Interviewer: The target is a sigma-70 family RNA polymerase sigma factor from an Actinomycetes bacterium.

Target sequence: MRSSLHDEFLQETLPCLDLVYNLARRMVRDPHAVEDLVQETYTRAFEAWTSHRRPRNVESWMATICLNLTRSWLRKASTHRELPTDEIVGGTSGATAESEALQRLGSDAVHAALRELSEEQRAAITLMDLNGFTAKETARITGAPRNTVLSRVHRGRKRLASLLEKKVTIDDET

Starting minibinder: MNFKEFLEFLKENPNYESFRKAFEEVQEFLEKMDEKDDDLTEEERKERREFAVVYFLLIELLS

Here is the predicted structure of the unmutated complex.
Amino acid sequence: MRSSLHDEFLQETLPCLDLVYNLARRMVRDPHAVEDLVQETYTRAFEAWTSHRRPRNVESWMATICLNLTRSWLRKASTHRELPTDEIVGGTSGATAESEALQRLGSDAVHAALRELSEEQRAAITLMDLNGFTAKETARITGAPRNTVLSRVHRGRKRLASLLEKKVTIDDET
Amino acid sequence: MNFKEFLEFLKENPNYESFRKAFEEVQEFLEKMDEKDDDLTEEERKERREFAVVYFLLIELLS
């Protein structure tokens, strides 16, 4: 393995570490599986990098590798018996209201809400709403048509909103 | 209304009708941004992420 190639790879891909981690942890509950998926994402990315397949957009490319590995893992796991996910430990000093809100995106409530969605809806929301990819980028990452991606994210958001309406209605009747 | 102002509104009006209205406004904004692929500016990408955070904050507050 060439040393300067390894250094170039890390310089280009390490800025994506938070993206890869957050994608995996929003799709998979088991924290050990999340760590394994992140590690495997970087291993597969480096293998592709050494074969001179340099991506034009490193973030989408890394997200594609991670999502493919995550989907493969989910197919094998298929039991739906998941451990609660440990939250992102927020130790930020000087936090603003926005910063505090972002830290809470890792809470049990957010994870539970995302579990009410199909895997496809959850992936679309995680990529678009939580990681900021466009519908076009998300279509490339997921391998789905853009209109399908839009349908997934729009239905996913509506599903989340309906969970809140249902909760309020049930509480009022009690 | 900017993100900071919106967040302050939600904190001072913690009732279901205000949260439901906020959900609708954020959802409409996000749907508008979804139509912009390569046309999204960096400012629009940042604002979109901020409003998406509000969307999930509303889920937490109402859960």

Every structure and binding effect discussed here is predicted, not measured.

True or false: p.Glu35Ser + p.Leu61Val in the binder changes binding very little.

Designer: True, as predicted. Glu35, in the binder's second helix, only grazes the target's Arg146 and Leu150, and Ser35 has no lasting contact. Position 61 stays off the target with either side chain, so there is probably little to lose. The parent sequence stays.

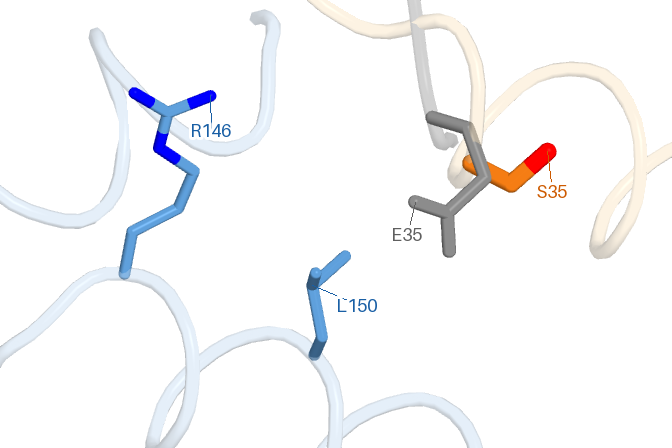
p.Glu35Ser near target Arg146 and Leu150, with the old side chain gray, the new one orange and target residues blue. These views use one predicted model apiece and draw its polar contacts as dashes; a bond that most other predictions lack is treated as absent in the text.

Interviewer: Determine whether binding rises after p.Asp37Trp + p.Glu50Asn.

Designer: No, predicted binding falls steeply, and no reliable docking emerges. The binder's loop residue Asp37 forms a salt bridge with target Arg146 and hydrogen bonds to the backbone of Ala135 and Lys136. Bulky, uncharged tryptophan cannot reproduce that. Glu50 has no regular contact, so I suspect position 37, though the mutations come together.

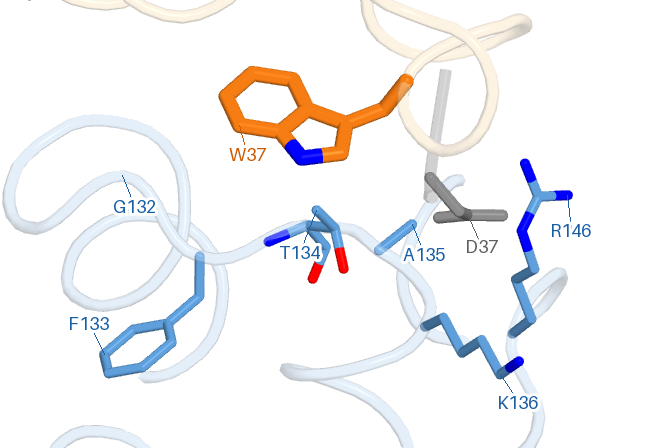
p.Asp37Trp with target Ala135, Lys136 and Arg146.

Interviewer: Would p.Arg48Ile + p.Val53Tyr tighten or loosen the grip?

Designer: Neither, by prediction. In the binder's third helix, Arg48 hydrogen bonds to the target backbone at Met128, Gly132 and Phe133, whereas Ile48 simply rests against Asp129. Tyr53 settles onto target Leu105, which valine only brushes. New packing may offset the lost bonds. Neither mutation is kept.

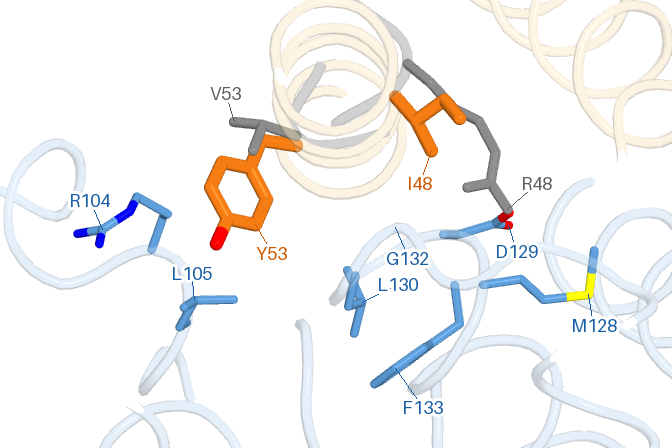
p.Arg48Ile + p.Val53Tyr with target Leu105, Met128, Asp129, Gly132 and Phe133.

Interviewer: Rate p.Leu7Phe + p.Ala52Val: helps, hurts or neutral?

Designer: Neutral in the model. Position 7, in the binder's first helix, makes no sustained contact either way. Val52 leans on target Asp129 just as alanine does, so the extra bulk seems tolerated but unrewarded. The parent sequence stands.

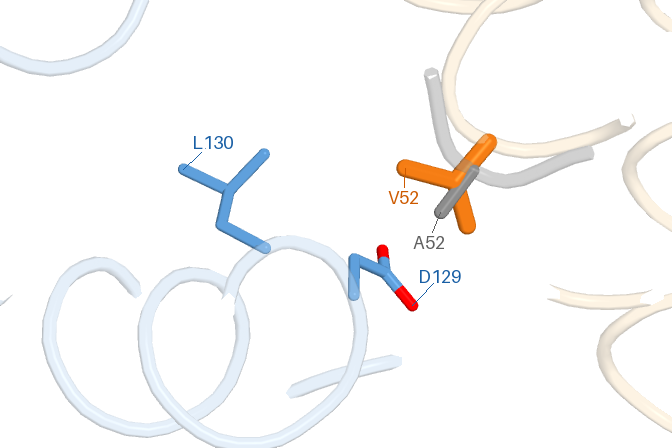
p.Ala52Val beside target Asp129 and Leu130.

Interviewer: Does the p.Glu60Asp + p.Leu62Ile variant enhance binding?

Designer: Yes, it enhances predicted binding and becomes the parent sequence. Near the end of the binder's third helix, the shorter acid at 60 shifts from target Ala109 to Gly106. Ile62 keeps leucine's hydrophobic contact with target Leu164 but loses a backbone hydrogen bond to Lys167. These contacts don't readily explain the gain.

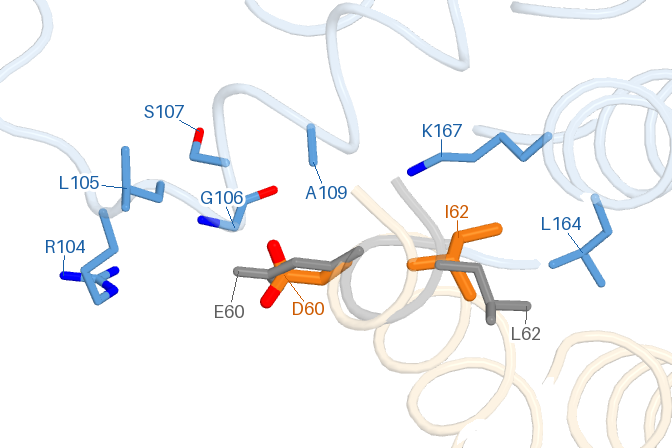
p.Glu60Asp + p.Leu62Ile with target Gly106, Ala109, Leu164 and Lys167.

Interviewer: Claim: p.Asp38Asn + p.Ile59Gln makes a better binder than the parent sequence. Agree or disagree?

Designer: Disagree; it is predicted to bind far worse, with no trustworthy placement. Asparagine removes the charge that pairs the binder's loop residue Asp38 with target Lys136. Glutamine puts a polar amide where Ile59 lightly meets the target's nonpolar Ala109, Ala113 and Leu160. Either could be responsible.

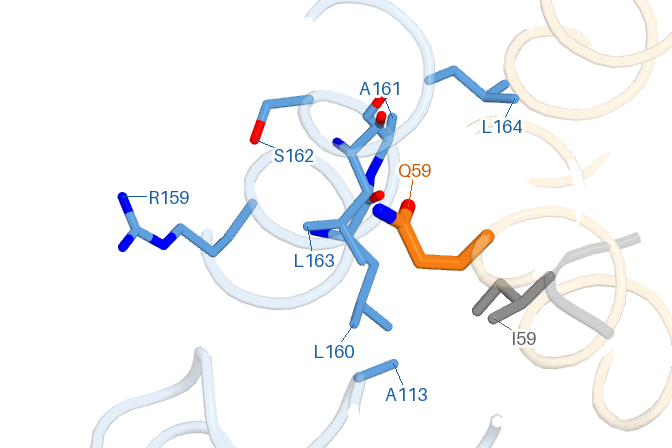
p.Ile59Gln, laid onto the earlier design's pose, near target Ala113, Leu160 and Leu164.

Interviewer: True or false: p.Phe19Tyr + p.Arg20Phe changes binding very little.

Designer: False; modelled binding improves, and both mutations carry forward. Arg20, in the binder's second helix, forms a salt bridge with target Glu165. Phe20 gives that up and spreads across Ala161, Leu164, Glu165 and Val168, a mostly hydrophobic helix face that plausibly suits a ring. Position 19 stays out of the interface, though an indirect contribution is possible.

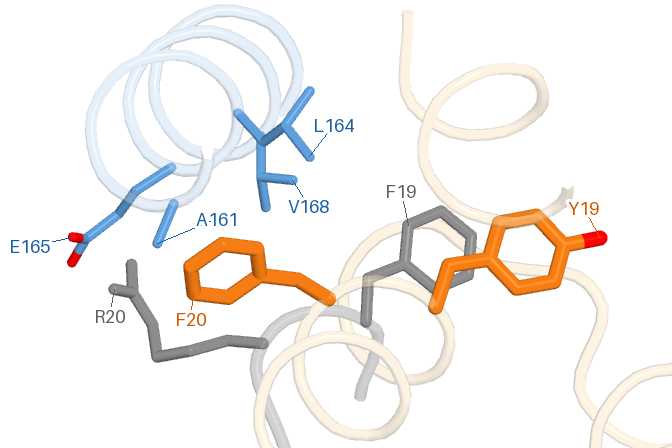
p.Arg20Phe + p.Phe19Tyr with target Ala161, Leu164, Glu165 and Val168.

Interviewer: Determine whether binding rises after p.Gln27Phe + p.Phe56Met.

Designer: No, it drops sharply in the prediction, and the binder docks differently. In the parent sequence, Gln27 lies against target Arg157, while Phe56 nestles among Val110, Ile125, Asp129 and Leu130. Neither replacement holds a contact. Flexible methionine may fill that largely nonpolar site poorly, or the ring at 27 may be unwelcome.

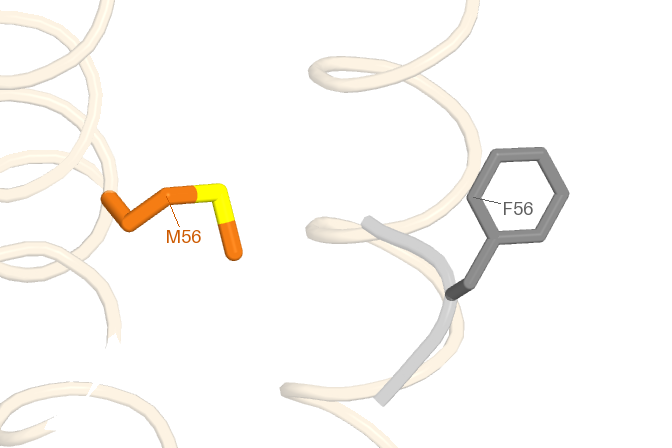
p.Phe56Met, with the old binder laid onto the new pose and no target residue close enough to draw.

Interviewer: Would p.Phe20His + p.Asp34Trp + p.Asp37Glu tighten or loosen the grip?

Designer: Loosen it greatly, the model says. His20 retains only target Val168 from phenylalanine's patch. Trp34, in the second helix, reaches target Leu150 and His154 but forfeits aspartate's salt bridge to Arg157. Glu37 keeps the backbone bond to target Ala135 yet loses the one to Lys136 and the bridge to Arg146, which binder Asp38 takes over. Acid length may matter here, but the blame can't be divided.

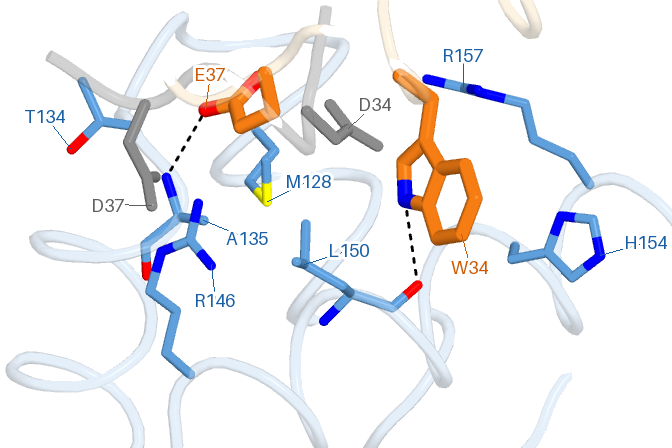
p.Asp34Trp + p.Asp37Glu with target Ala135, Arg146, Leu150, His154 and Arg157.

Interviewer: Rate p.Arg45Asn + p.Tyr55Asp: helps, hurts or neutral?

Designer: It hurts predicted binding badly, leaving no dependable arrangement. Binder Arg45 merely skims target Thr134, but Tyr55, further along the third helix, lays its ring against Arg157 and Leu160. Putting a short, charged side chain beside that leucine seems the likelier problem.

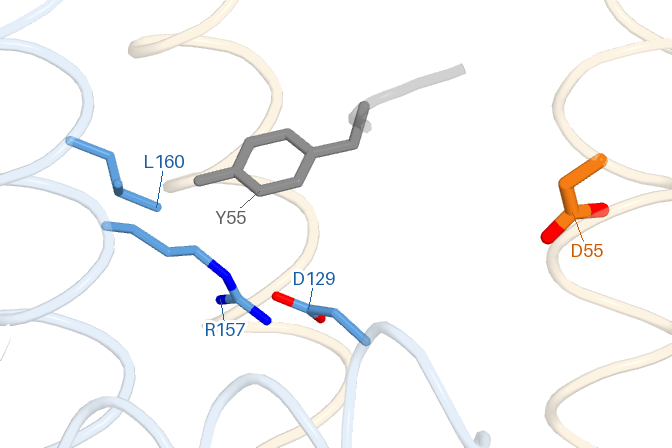
p.Tyr55Asp, laid onto the earlier design's pose, with target Asp129, Arg157 and Leu160.

Interviewer: Does the p.Phe20Tyr + p.Glu35Lys + p.Asp60Thr variant enhance binding?

Designer: No, computed binding is much reduced, and the binder sits elsewhere. Phe20's hydrophobic patch, Glu35's backbone hydrogen bond with target Arg146 and Asp60's faint touch on Ala109 and Val110 all disappear. Lysine might be repelled by Arg146, or tyrosine's hydroxyl might fit poorly, but the changed docking obscures the cause.

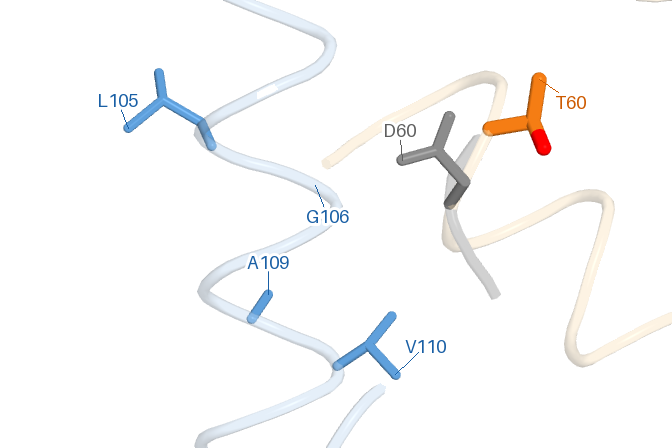
p.Asp60Thr with target Leu105, Gly106, Ala109 and Val110.

Interviewer: Claim: p.Tyr16Val + p.Leu30Ile binds better than the parent sequence. Agree or disagree?

Designer: Disagree; expected binding is far worse, again in a different orientation. Binder Tyr16 covers target Val168, and Leu30 just reaches Asp129 and Arg157; neither replacement engages the target. Both are beta-branched, which might unsettle the binder's second helix, and valine lacks tyrosine's reach.

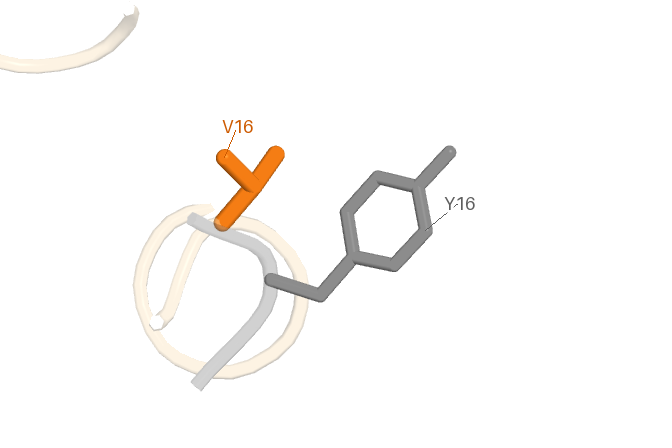
p.Tyr16Val, with the old binder laid onto the new pose and no target residue within drawing range.

Interviewer: True or false: p.Phe20Arg + p.Glu31Arg changes binding very little.

Designer: False; predicted binding deteriorates. Arg20 abandons phenylalanine's patch without recovering the salt bridge to target Glu165. Binder Glu31 hydrogen bonds to target His154, whereas Arg31 only hovers by His154 and the like-charged Arg157. This fits a preference for phenylalanine at 20 without isolating it.

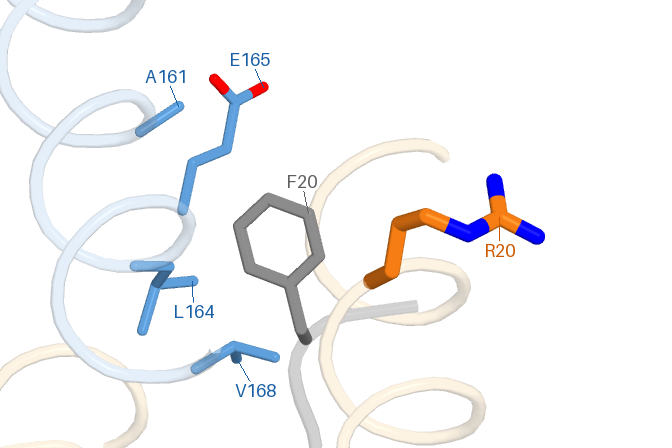
p.Phe20Arg with target Ala161, Leu164, Glu165 and Val168.

Interviewer: Determine whether binding rises after p.Leu40Met + p.Ile59Val.

Designer: Yes, it rises in the prediction, giving a new parent sequence. Val59 touches target Val110 and Leu164 as isoleucine does, and loop position 40 remains clear of the target. Binder Asp34 regains a backbone hydrogen bond with target Arg146. A subtle resettling may help, but the mutated residues' contacts don't account for it.

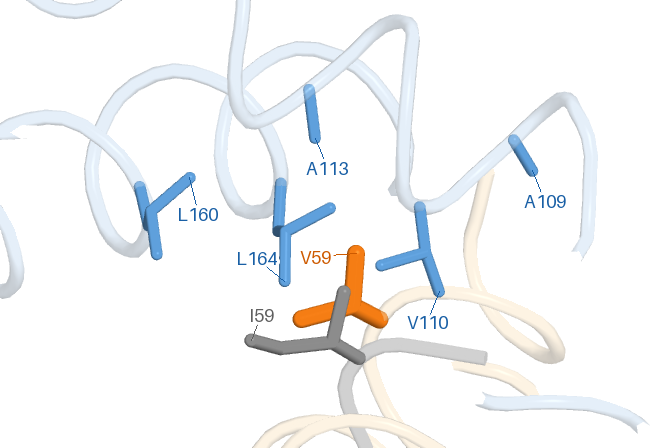
p.Ile59Val with target Val110, Leu160 and Leu164.

Interviewer: Would p.Phe23Leu + p.Val53Lys + p.Tyr55Phe tighten or loosen the grip?

Designer: Tighten it, as modelled, and all are kept. Leu23 retains target Ala161 but lets go of Leu160 and Leu164. Lys53 leaves valine's contacts with target Ala101, Leu102 and Leu105, while Phe55 preserves the ring against Arg157 and Leu160. Binder Leu30 and Glu31 now press on target Arg157 and His154, respectively, so the second helix may seat better. No single mutation earns the credit.

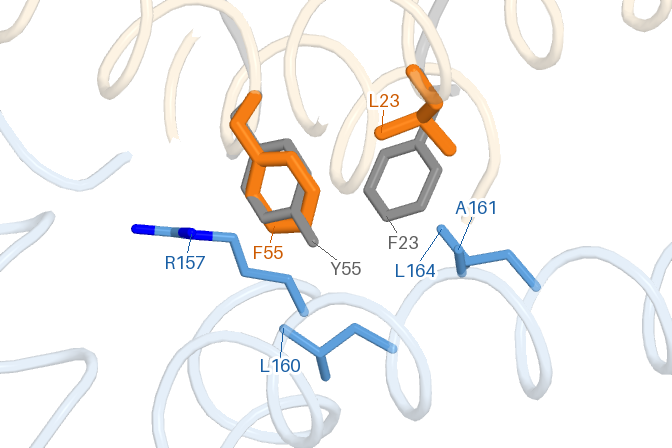
p.Phe23Leu + p.Tyr55Phe with target Arg157, Leu160, Ala161 and Leu164.

Interviewer: Rate p.Arg48Ala + p.Ile62Ala: helps, hurts or neutral?

Designer: It hurts computed binding, so the parent sequence stays. Ala48 loses arginine's hydrogen bonds to the target backbone and, unlike the earlier isoleucine, offers no packing instead. Ala62 still meets target Leu164 with less surface, while binder Val59 loses that leucine and Phe20 loses Val168. Either truncation could matter.

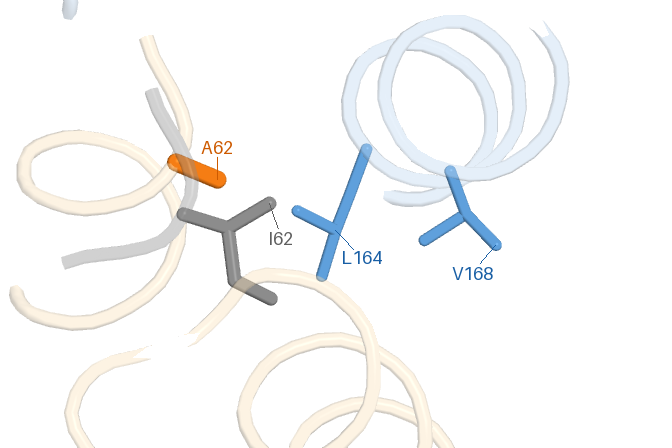
p.Ile62Ala with target Leu164 and Val168.

Interviewer: Which design comes out best overall?

Designer: The one carrying p.Phe19Tyr + p.Arg20Phe + p.Phe23Leu + p.Leu40Met + p.Val53Lys + p.Tyr55Phe + p.Ile59Val + p.Glu60Asp + p.Leu62Ile. It is predicted to bind far better than the start, with a confidently modelled interface.

Final sequence: MNFKEFLEFLKENPNYESYFKALEEVQEFLEKMDEKDDDMTEEERKERREFAKVFFLLVDLIS

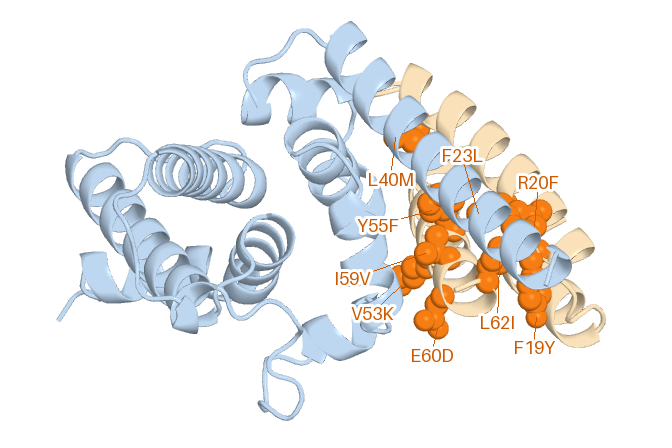
The final complex, target pale blue and binder pale orange, with side chains that differ from the start as orange spheres.

Interviewer: What does this target want from a binder?

Designer: The predictions favor hydrophobic cover for the target helix running from Arg157 to Val168. The binder supplies it through aromatic Tyr16, Phe20 and Phe55 and aliphatic Leu23, Val59 and Ile62. Binder Phe56 fills the neighboring site around target Val110, Ile125 and Leu130.

They also favor short acids facing the target's basic residues: binder Asp34 with Arg157, Asp37 with Arg146 and the nearby backbone, and Asp38 with Lys136. Binder Arg48 bonds to the target backbone around Gly132, although isoleucine is tolerated there alongside Tyr53, and binder Asp60 hydrogen bonds to target Ser107.

Because mutations always come in groups, the cautions are inferences. The predictions argue against tryptophan at binder positions 34 and 37, neutralizing Asp38, polar residues at 59, a short acid at 55, replacing the rings at 16, 20 and 56, positive charge at 31 and 35, and trimming both 48 and 62 to alanine.